Engineer: What surface does this minibinder cover on the glycerol-3-phosphate responsive antiterminator from Enterobacteriaceae?

Target: MPLLHLLRQNPVIAAVKDNASLQLAIDSECQFISVLYGNICTISNIVKKIKNAGKYAFIHVDLLEGASNKEVVIQFLKLVTEADGIISTKASMLKAARAEVFFCIHHLFIVDSISFHNIDK

Starting binder: QDIVPLVEIPDGVDPERAAEILRDYLEENPDARFFFVVRSRGGKFFRISVFFNTLEELIDYIKNN

The predicted pose of the binder on its target:
Amino acid sequence: MPLLHLLRQNPVIAAVKDNASLQLAIDSECQFISVLYGNICTISNIVKKIKNAGKYAFIHVDLLEGASNKEVVIQFLKLVTEADGIISTKASMLKAARAEVFFCIHHLFIVDSISFHNIDK
Amino acid sequence: QDIVPLVEIPDGVDPERAAEILRDYLEENPDARFFFVVRSRGGKFFRISVFFNTLEELIDYIKNN
Repeated sequence: MPLLHLLRQNPVIAAVKDNASLQLAIDSECQFISVLYGNICTISNIVKKIKNAGKYAFIHVDLLEGASNKEVVIQFLKLVTEADGIISTKASMLKAARAEVFFCIHHLFIVDSISFHNIDK
Repeated sequence: QDIVPLVEIPDGVDPERAAEILRDYLEENPDARFFFVVRSRGGKFFRISVFFNTLEELIDYIKNN
């Protein structure tokens, strides 16, 4: 079943910003977890905990510490994690993620005109 | 594979202004599909997304929540 179809059936994504929140999300009924924290040294273990719990893992690559703003980071994440998808505000990162066969989520943060202009960065 | 938009709208954003911004986005991205993100108000723990098929549904959700 395509991942988009599963999201339409149960459209709840638990976004986690630390290890305590991660454990709460893992212990919940949520099937989709978005990782909004971590670094290049820790991201593999964070994703592994999610996958070992039988859940879908999305990485917000813009928030990953130590990761450059370069498309090669997507290739790294494909090699070292079993993440299901990539979240980014940047179209270039999502183009790279699509090429690596990740599920791609374009994060749009809606505030006044200033925030709209920053969506593509 | 399609790229799925995840829309984050903070508390206090005017729904009509959000609609204008999203309409401009759709003009640039005609194949886009919408999710609506509702921030958790319980601190750092959760965001909840709601899936919408049309911009009209998303705007109605914003006005009522």

Analyst: It covers two largely hydrophobic strands and the helices nearby. The binder's first strand pairs with the target's Cys104 to Ile110 stretch, with its first helix alongside. Its third strand and flanking loops meet target Pro11 to Ala15, Arg8 and Leu24. All structures and binding outcomes here are computed, with nothing measured in an assay.

Engineer: In the binder, does swapping tyrosine 25 to glutamine, phenylalanine 45 to tyrosine and phenylalanine 51 to aspartate strengthen or weaken the complex?

Analyst: It is predicted to weaken it. Originally, binder Tyr25 hydrogen-bonds to target His106, Phe45 rests on target Ser21 and Leu24, and Phe51 covers target Leu4, Arg8 and Pro11. The variant cannot be placed reliably, so lost aromatic packing is only a plausible cause.

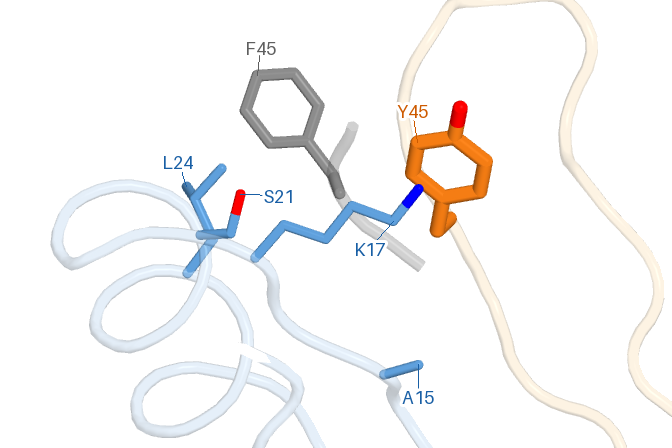
Phenylalanine 45 to tyrosine is overlaid on the earlier pose, old side chain gray and new orange, with target Ser21 and Leu24 in blue. Here and below, any dashes link polar atoms that lie close in one sampled model; the text goes by what most predictions agree on, which may be fewer bonds.

Engineer: I need a binder at least as good as the start. Do valine 4 to isoleucine and arginine 47 to isoleucine clear that bar?

Analyst: Yes, predicted binding about matches it. Binder Ile4 keeps valine's strand pairing and reaches target Leu4, while Ile47 adds a backbone hydrogen bond to target Ile13. Binder Phe46 loses target Leu24 and Ala25, perhaps offsetting this. Only improvements carry forward, so the start stays.

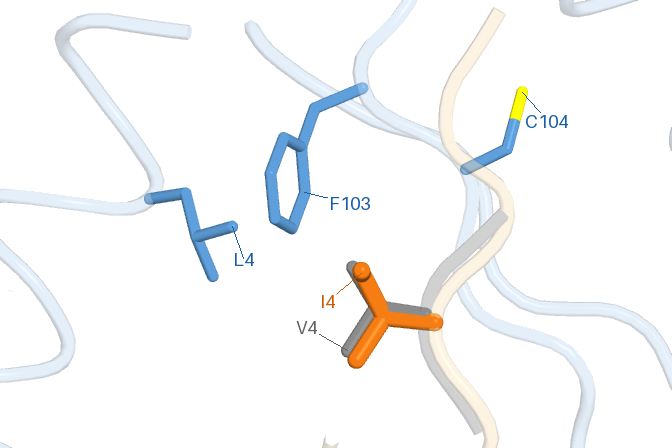
Valine 4 to isoleucine appears beside target Leu4, Phe103 and Cys104.

Engineer: Do arginine 17 to tyrosine and isoleucine 21 to leucine leave binding unchanged?

Analyst: Yes, essentially unchanged in the prediction. Binder Arg17 only grazes target Ser113, whereas tyrosine bonds to its backbone and lies against target Asp112. Binder Leu21 keeps target Phe116 but gives up Ile110, which suggests an even trade.

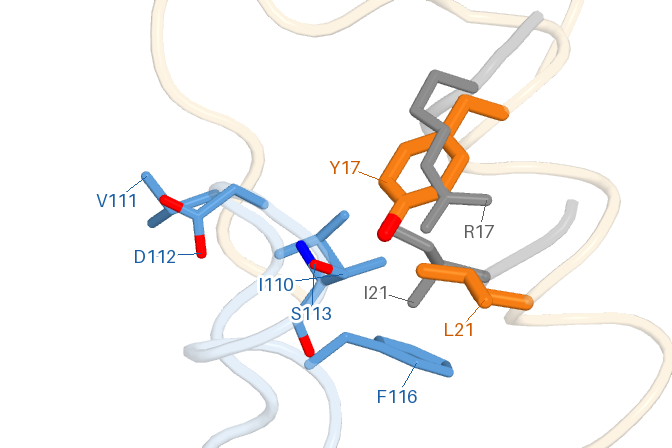
Arginine 17 to tyrosine and isoleucine 21 to leucine appear with target Ile110, Asp112, Ser113 and Phe116.

Engineer: Suppose someone swaps phenylalanine 45 to isoleucine, arginine 47 to lysine and valine 50 to lysine. Is that an upgrade?

Analyst: No, the model makes it more of a wash. Binder Ile45 still covers target Ser21 and Leu24, so another sizeable hydrophobe seems acceptable there. Binder Lys47 loses arginine's contact with target Ala15, and position 50 hardly engages the target either way.

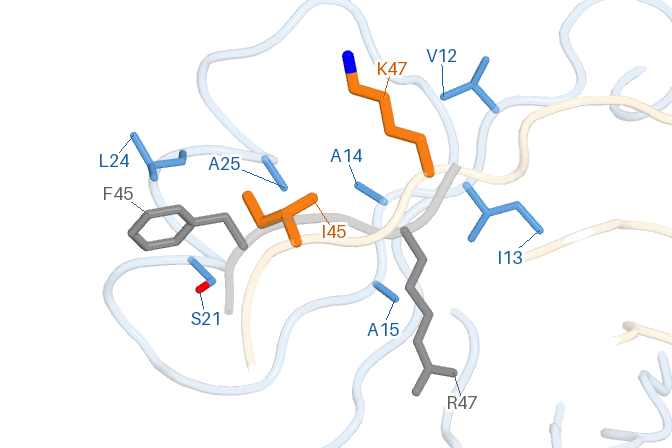
Phenylalanine 45 to isoleucine and arginine 47 to lysine are drawn with target Ile13, Ala15, Ser21 and Leu24.

Engineer: Do glutamine 1 to asparagine and isoleucine 48 to glutamine reduce affinity?

Analyst: No, predicted affinity seems steady. Binder position 1 goes from brushing target Arg98 to making a backbone hydrogen bond with it. Binder Gln48 sits against target Val12 as isoleucine does, suggesting that this contact tolerates a polar tip.

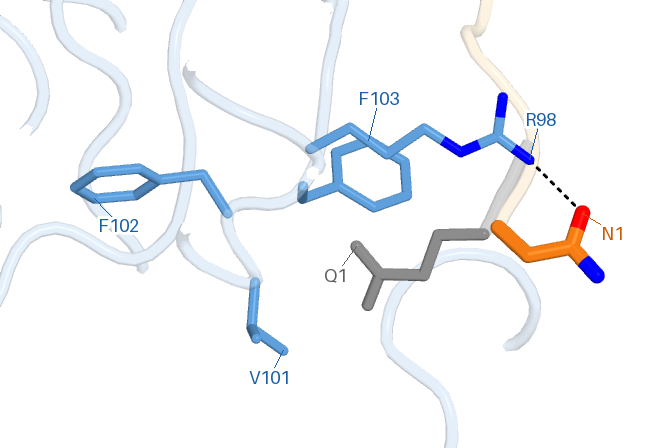
Glutamine 1 to asparagine is shown near target Arg98 and Phe103.

Engineer: True or false: a variant with valine 4 to arginine, isoleucine 21 to arginine and phenylalanine 35 to asparagine outperforms the start.

Analyst: False, it is expected to underperform, and no trustworthy arrangement emerges. Binder Val4 originally touches target Phe103, and Ile21 touches target Ile110 and Phe116, greasy surfaces that probably suit a charge poorly. Binder Phe35 has no stable target contact but may support the fold.

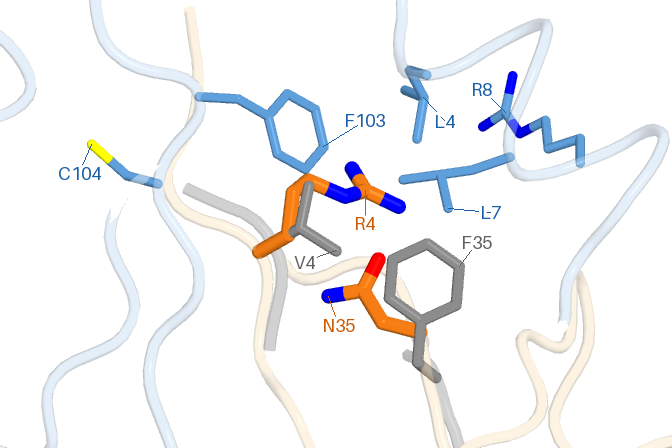
Valine 4 to arginine and phenylalanine 35 to asparagine appear with target Leu4, Arg8 and Phe103.

Engineer: Do leucine 6 to valine and isoleucine 48 to leucine strengthen or weaken the complex?

Analyst: They do neither, by prediction. Binder Val6 preserves leucine's strand pairing and its contact with target Ile105. The binder shifts, and position 48 leaves target Val12 for Pro11 and Ile13. Binder Tyr25 loses its bond to target His106, so gains and losses may cancel.

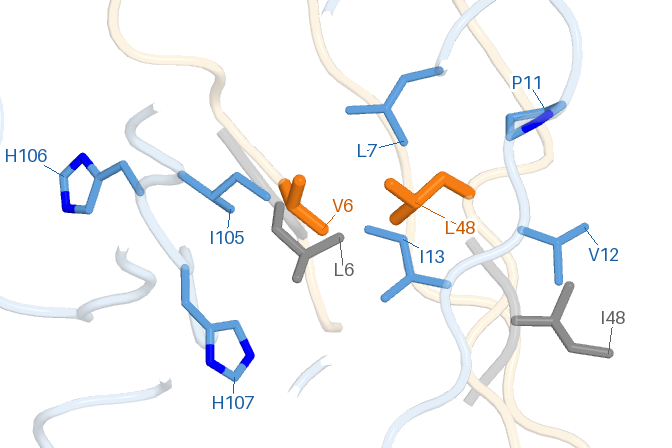
Leucine 6 to valine and isoleucine 48 to leucine are shown with target Pro11, Val12, Ile13 and Ile105.

Engineer: The start is still my bar. Do glutamate 8 to tryptophan and arginine 47 to proline clear it?

Analyst: No, predicted binding falls short, with no dependable placement. Binder Glu8 hydrogen-bonds to target His107, which tryptophan may not reproduce. Binder Arg47 lies in a strand against target Ala15, and proline, lacking a backbone NH, often disrupts strands. Either swap could be responsible.

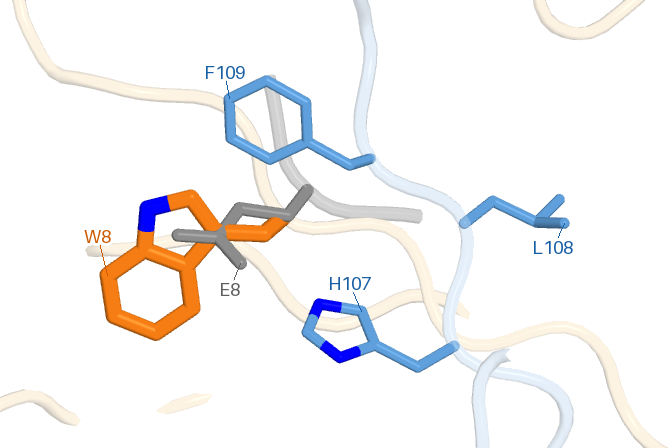
Glutamate 8 to tryptophan is drawn beside target His107 and Phe109.

Engineer: Do proline 10 to lysine, isoleucine 48 to arginine and asparagine 53 to aspartate leave binding unchanged?

Analyst: No, predicted binding goes up. Binder Lys10 has the NH that proline lacks and gains a backbone bond with target Ile110. Binder Asp53 turns a hydrogen bond with target Arg8 into a salt bridge, while Arg48 keeps touching target Val12. Both new interactions plausibly help, and all three swaps enter the best design so far.

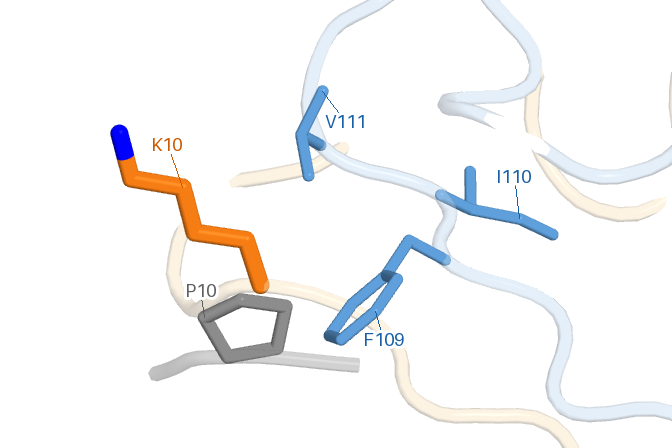
Proline 10 to lysine appears with target Phe109, Ile110 and Val111.

Engineer: Suppose we add glutamate 8 to aspartate and serine 49 to phenylalanine. Is that an upgrade?

Analyst: Yes, a predicted upgrade, and both carry forward. The shorter binder Asp8 keeps the bond to target His107 and also nestles against it. Where serine only skims the surface, binder Phe49 covers target Pro11 and Ile13 and pairs with the Pro11 backbone. Binder Phe45 also gains a backbone bond to target Ala15, so the benefit may be shared.

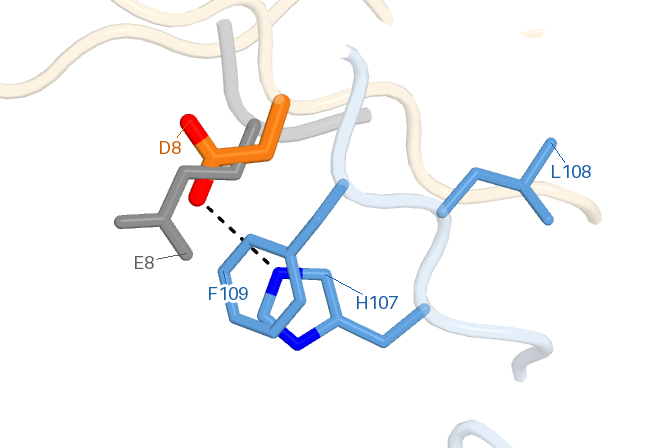
Glutamate 8 to aspartate is shown beside target His107 and Phe109.

Engineer: Do tyrosine 25 to histidine and phenylalanine 34 to arginine reduce affinity?

Analyst: Yes, computed affinity seems to decrease. Binder His25 touches target Leu108 and Ile119 but lacks tyrosine's bond to target His106. Binder position 34, previously without a lasting contact, now puts a positive charge near target Arg8. Repulsion or the missing bond could explain it, and this variant is dropped.

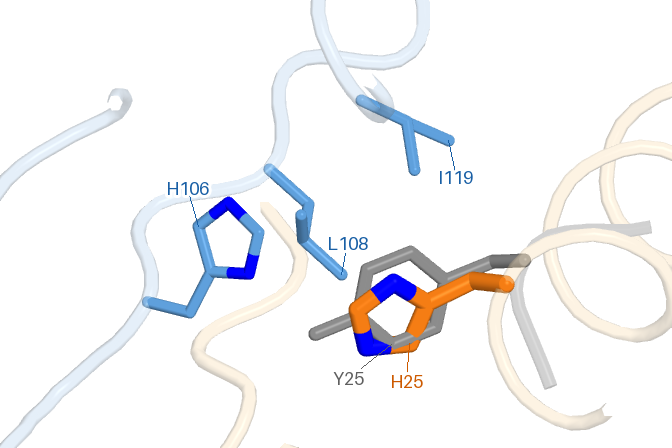
Tyrosine 25 to histidine is drawn with target His106, Leu108 and Ile119.

Engineer: True or false: isoleucine 9 to arginine with phenylalanine 51 to lysine outperforms the best design so far.

Analyst: False, it is predicted to underperform badly. Binder Lys51 replaces a ring against target Arg8 with a like charge. Binder Arg9 still touches target Ile110, but brings charge to a hydrophobic contact. Both are plausible costs, and binder Phe45 and Phe46 lose some packing too.

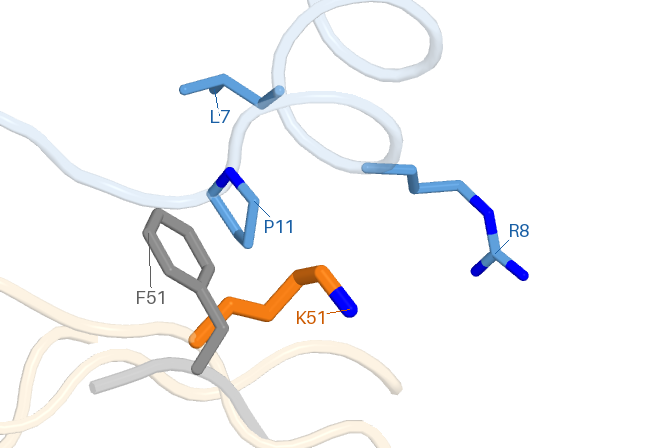
Phenylalanine 51 to lysine appears near target Leu7, Arg8 and Pro11, with the old binder overlaid on the new pose.

Engineer: Do proline 5 to leucine and glycine 43 to aspartate strengthen or weaken the complex?

Analyst: They strengthen it in the model, and both are kept. Binder Leu5 touches target His106 as well as Leu108, proline's partner, and probably suits a strand better. Binder position 43 makes no consistent contact before or after, so contacts cannot explain any part it plays.

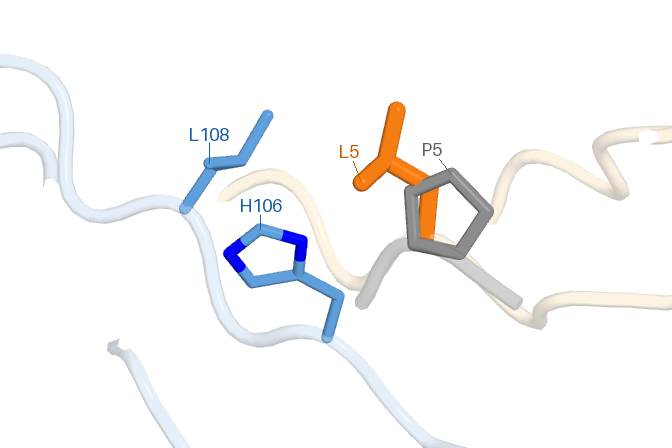
Proline 5 to leucine is shown against target His106 and Leu108.

Engineer: I need something at least as good as that. Do leucine 6 to tyrosine, leucine 22 to arginine and phenylalanine 45 to serine qualify?

Analyst: No, predicted binding falls far short, and the binder shifts. Binder Tyr6 loses the backbone bonds to target His106 and Leu108, and Arg22 loses target Ile110. Binder Phe45 spans target Ala14 to Val16, Ser21, Leu24 and Ala25, while little serine retains only Leu24. Damage on both sides of the interface probably adds up.

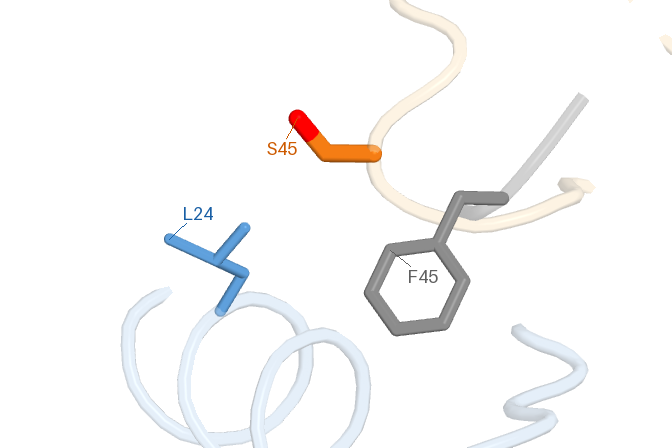
Phenylalanine 45 to serine appears beside target Leu24, with the old binder overlaid on the new pose.

Engineer: Do leucine 5 to glutamine, alanine 18 to methionine and arginine 48 to lysine leave binding unchanged?

Analyst: No, modelled binding goes down sharply. Polar binder Gln5 scarcely reaches target His106 and Leu108, which leucine covers. Binder Met18 presses on target Ile110 while binder Ile9 loses it, hinting at crowding. Binder Lys48 keeps target Val12. No single swap can be blamed.

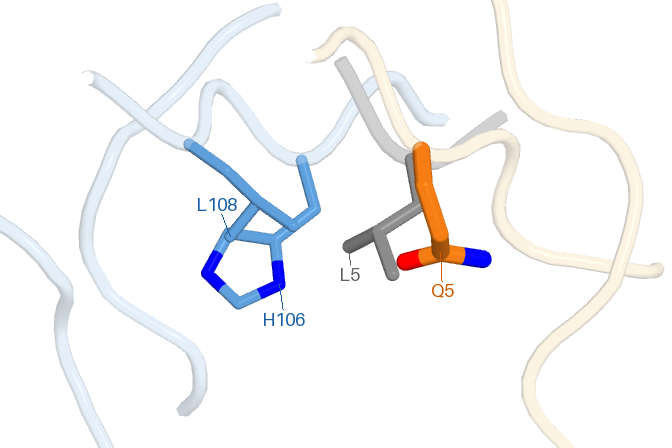
Leucine 5 to glutamine is drawn near target His106 and Leu108.

Engineer: Suppose someone swaps isoleucine 9 to tryptophan and tyrosine 25 to histidine. Is that an upgrade on the best design so far?

Analyst: Yes, a computed upgrade, and both stay. Binder Trp9 keeps the contact with target Ile110 using a larger hydrophobic side chain. Binder His25 gives up tyrosine's packing but here retains the bond to target His106, so histidine is tolerated in this setting. The contacts do not clearly explain the gain.

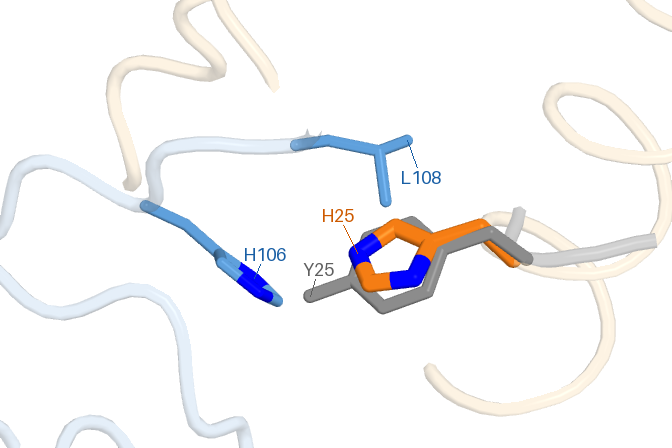
Tyrosine 25 to histidine appears with target His106 and Leu108.

Engineer: Which design is best overall?

Analyst: That last variant, with a confidently modelled interface and far better predicted binding than the start. Its new residues are Leu5, Asp8, Trp9, Lys10, His25, Asp43, Arg48, Phe49 and Asp53.

Final binder: QDIVLLVDWKDGVDPERAAEILRDHLEENPDARFFFVVRSRGDKFFRRFVFFDTLEELIDYIKNN

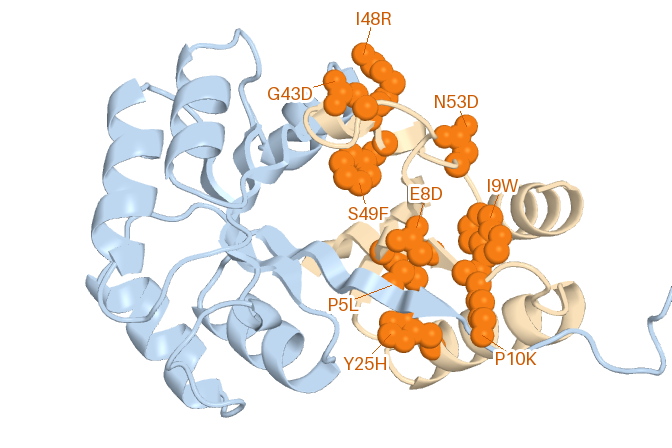
The final complex shows the target in pale blue, the binder in pale orange and the changed side chains as orange spheres.

Engineer: What does this target want from a binder?

Analyst: The predictions favor backbone pairing along both target strands, backed by hydrophobic side chains. Binder positions 4, 6, 8 and 10 pair with target Cys104 to Ile110, and positions 45, 47 and 49 with target Pro11 to Ala15. Favored binder side chains are aliphatic at 4, 5 and 6, hydrophobic at 9, 21 and 22 around target Ile110, and large and nonpolar at 45, 49 and 51.

They also favor binder aspartate at 8 for target His107, a hydrogen-bonding ring at 25 for target His106, and an acid at 53 for target Arg8. Binder position 48 seems permissive. They disfavor proline in the pairing strands, positive charge near target Arg8, and charged or small polar residues at the hydrophobic anchors. Because the swaps come in groups, each single-position preference remains an inference.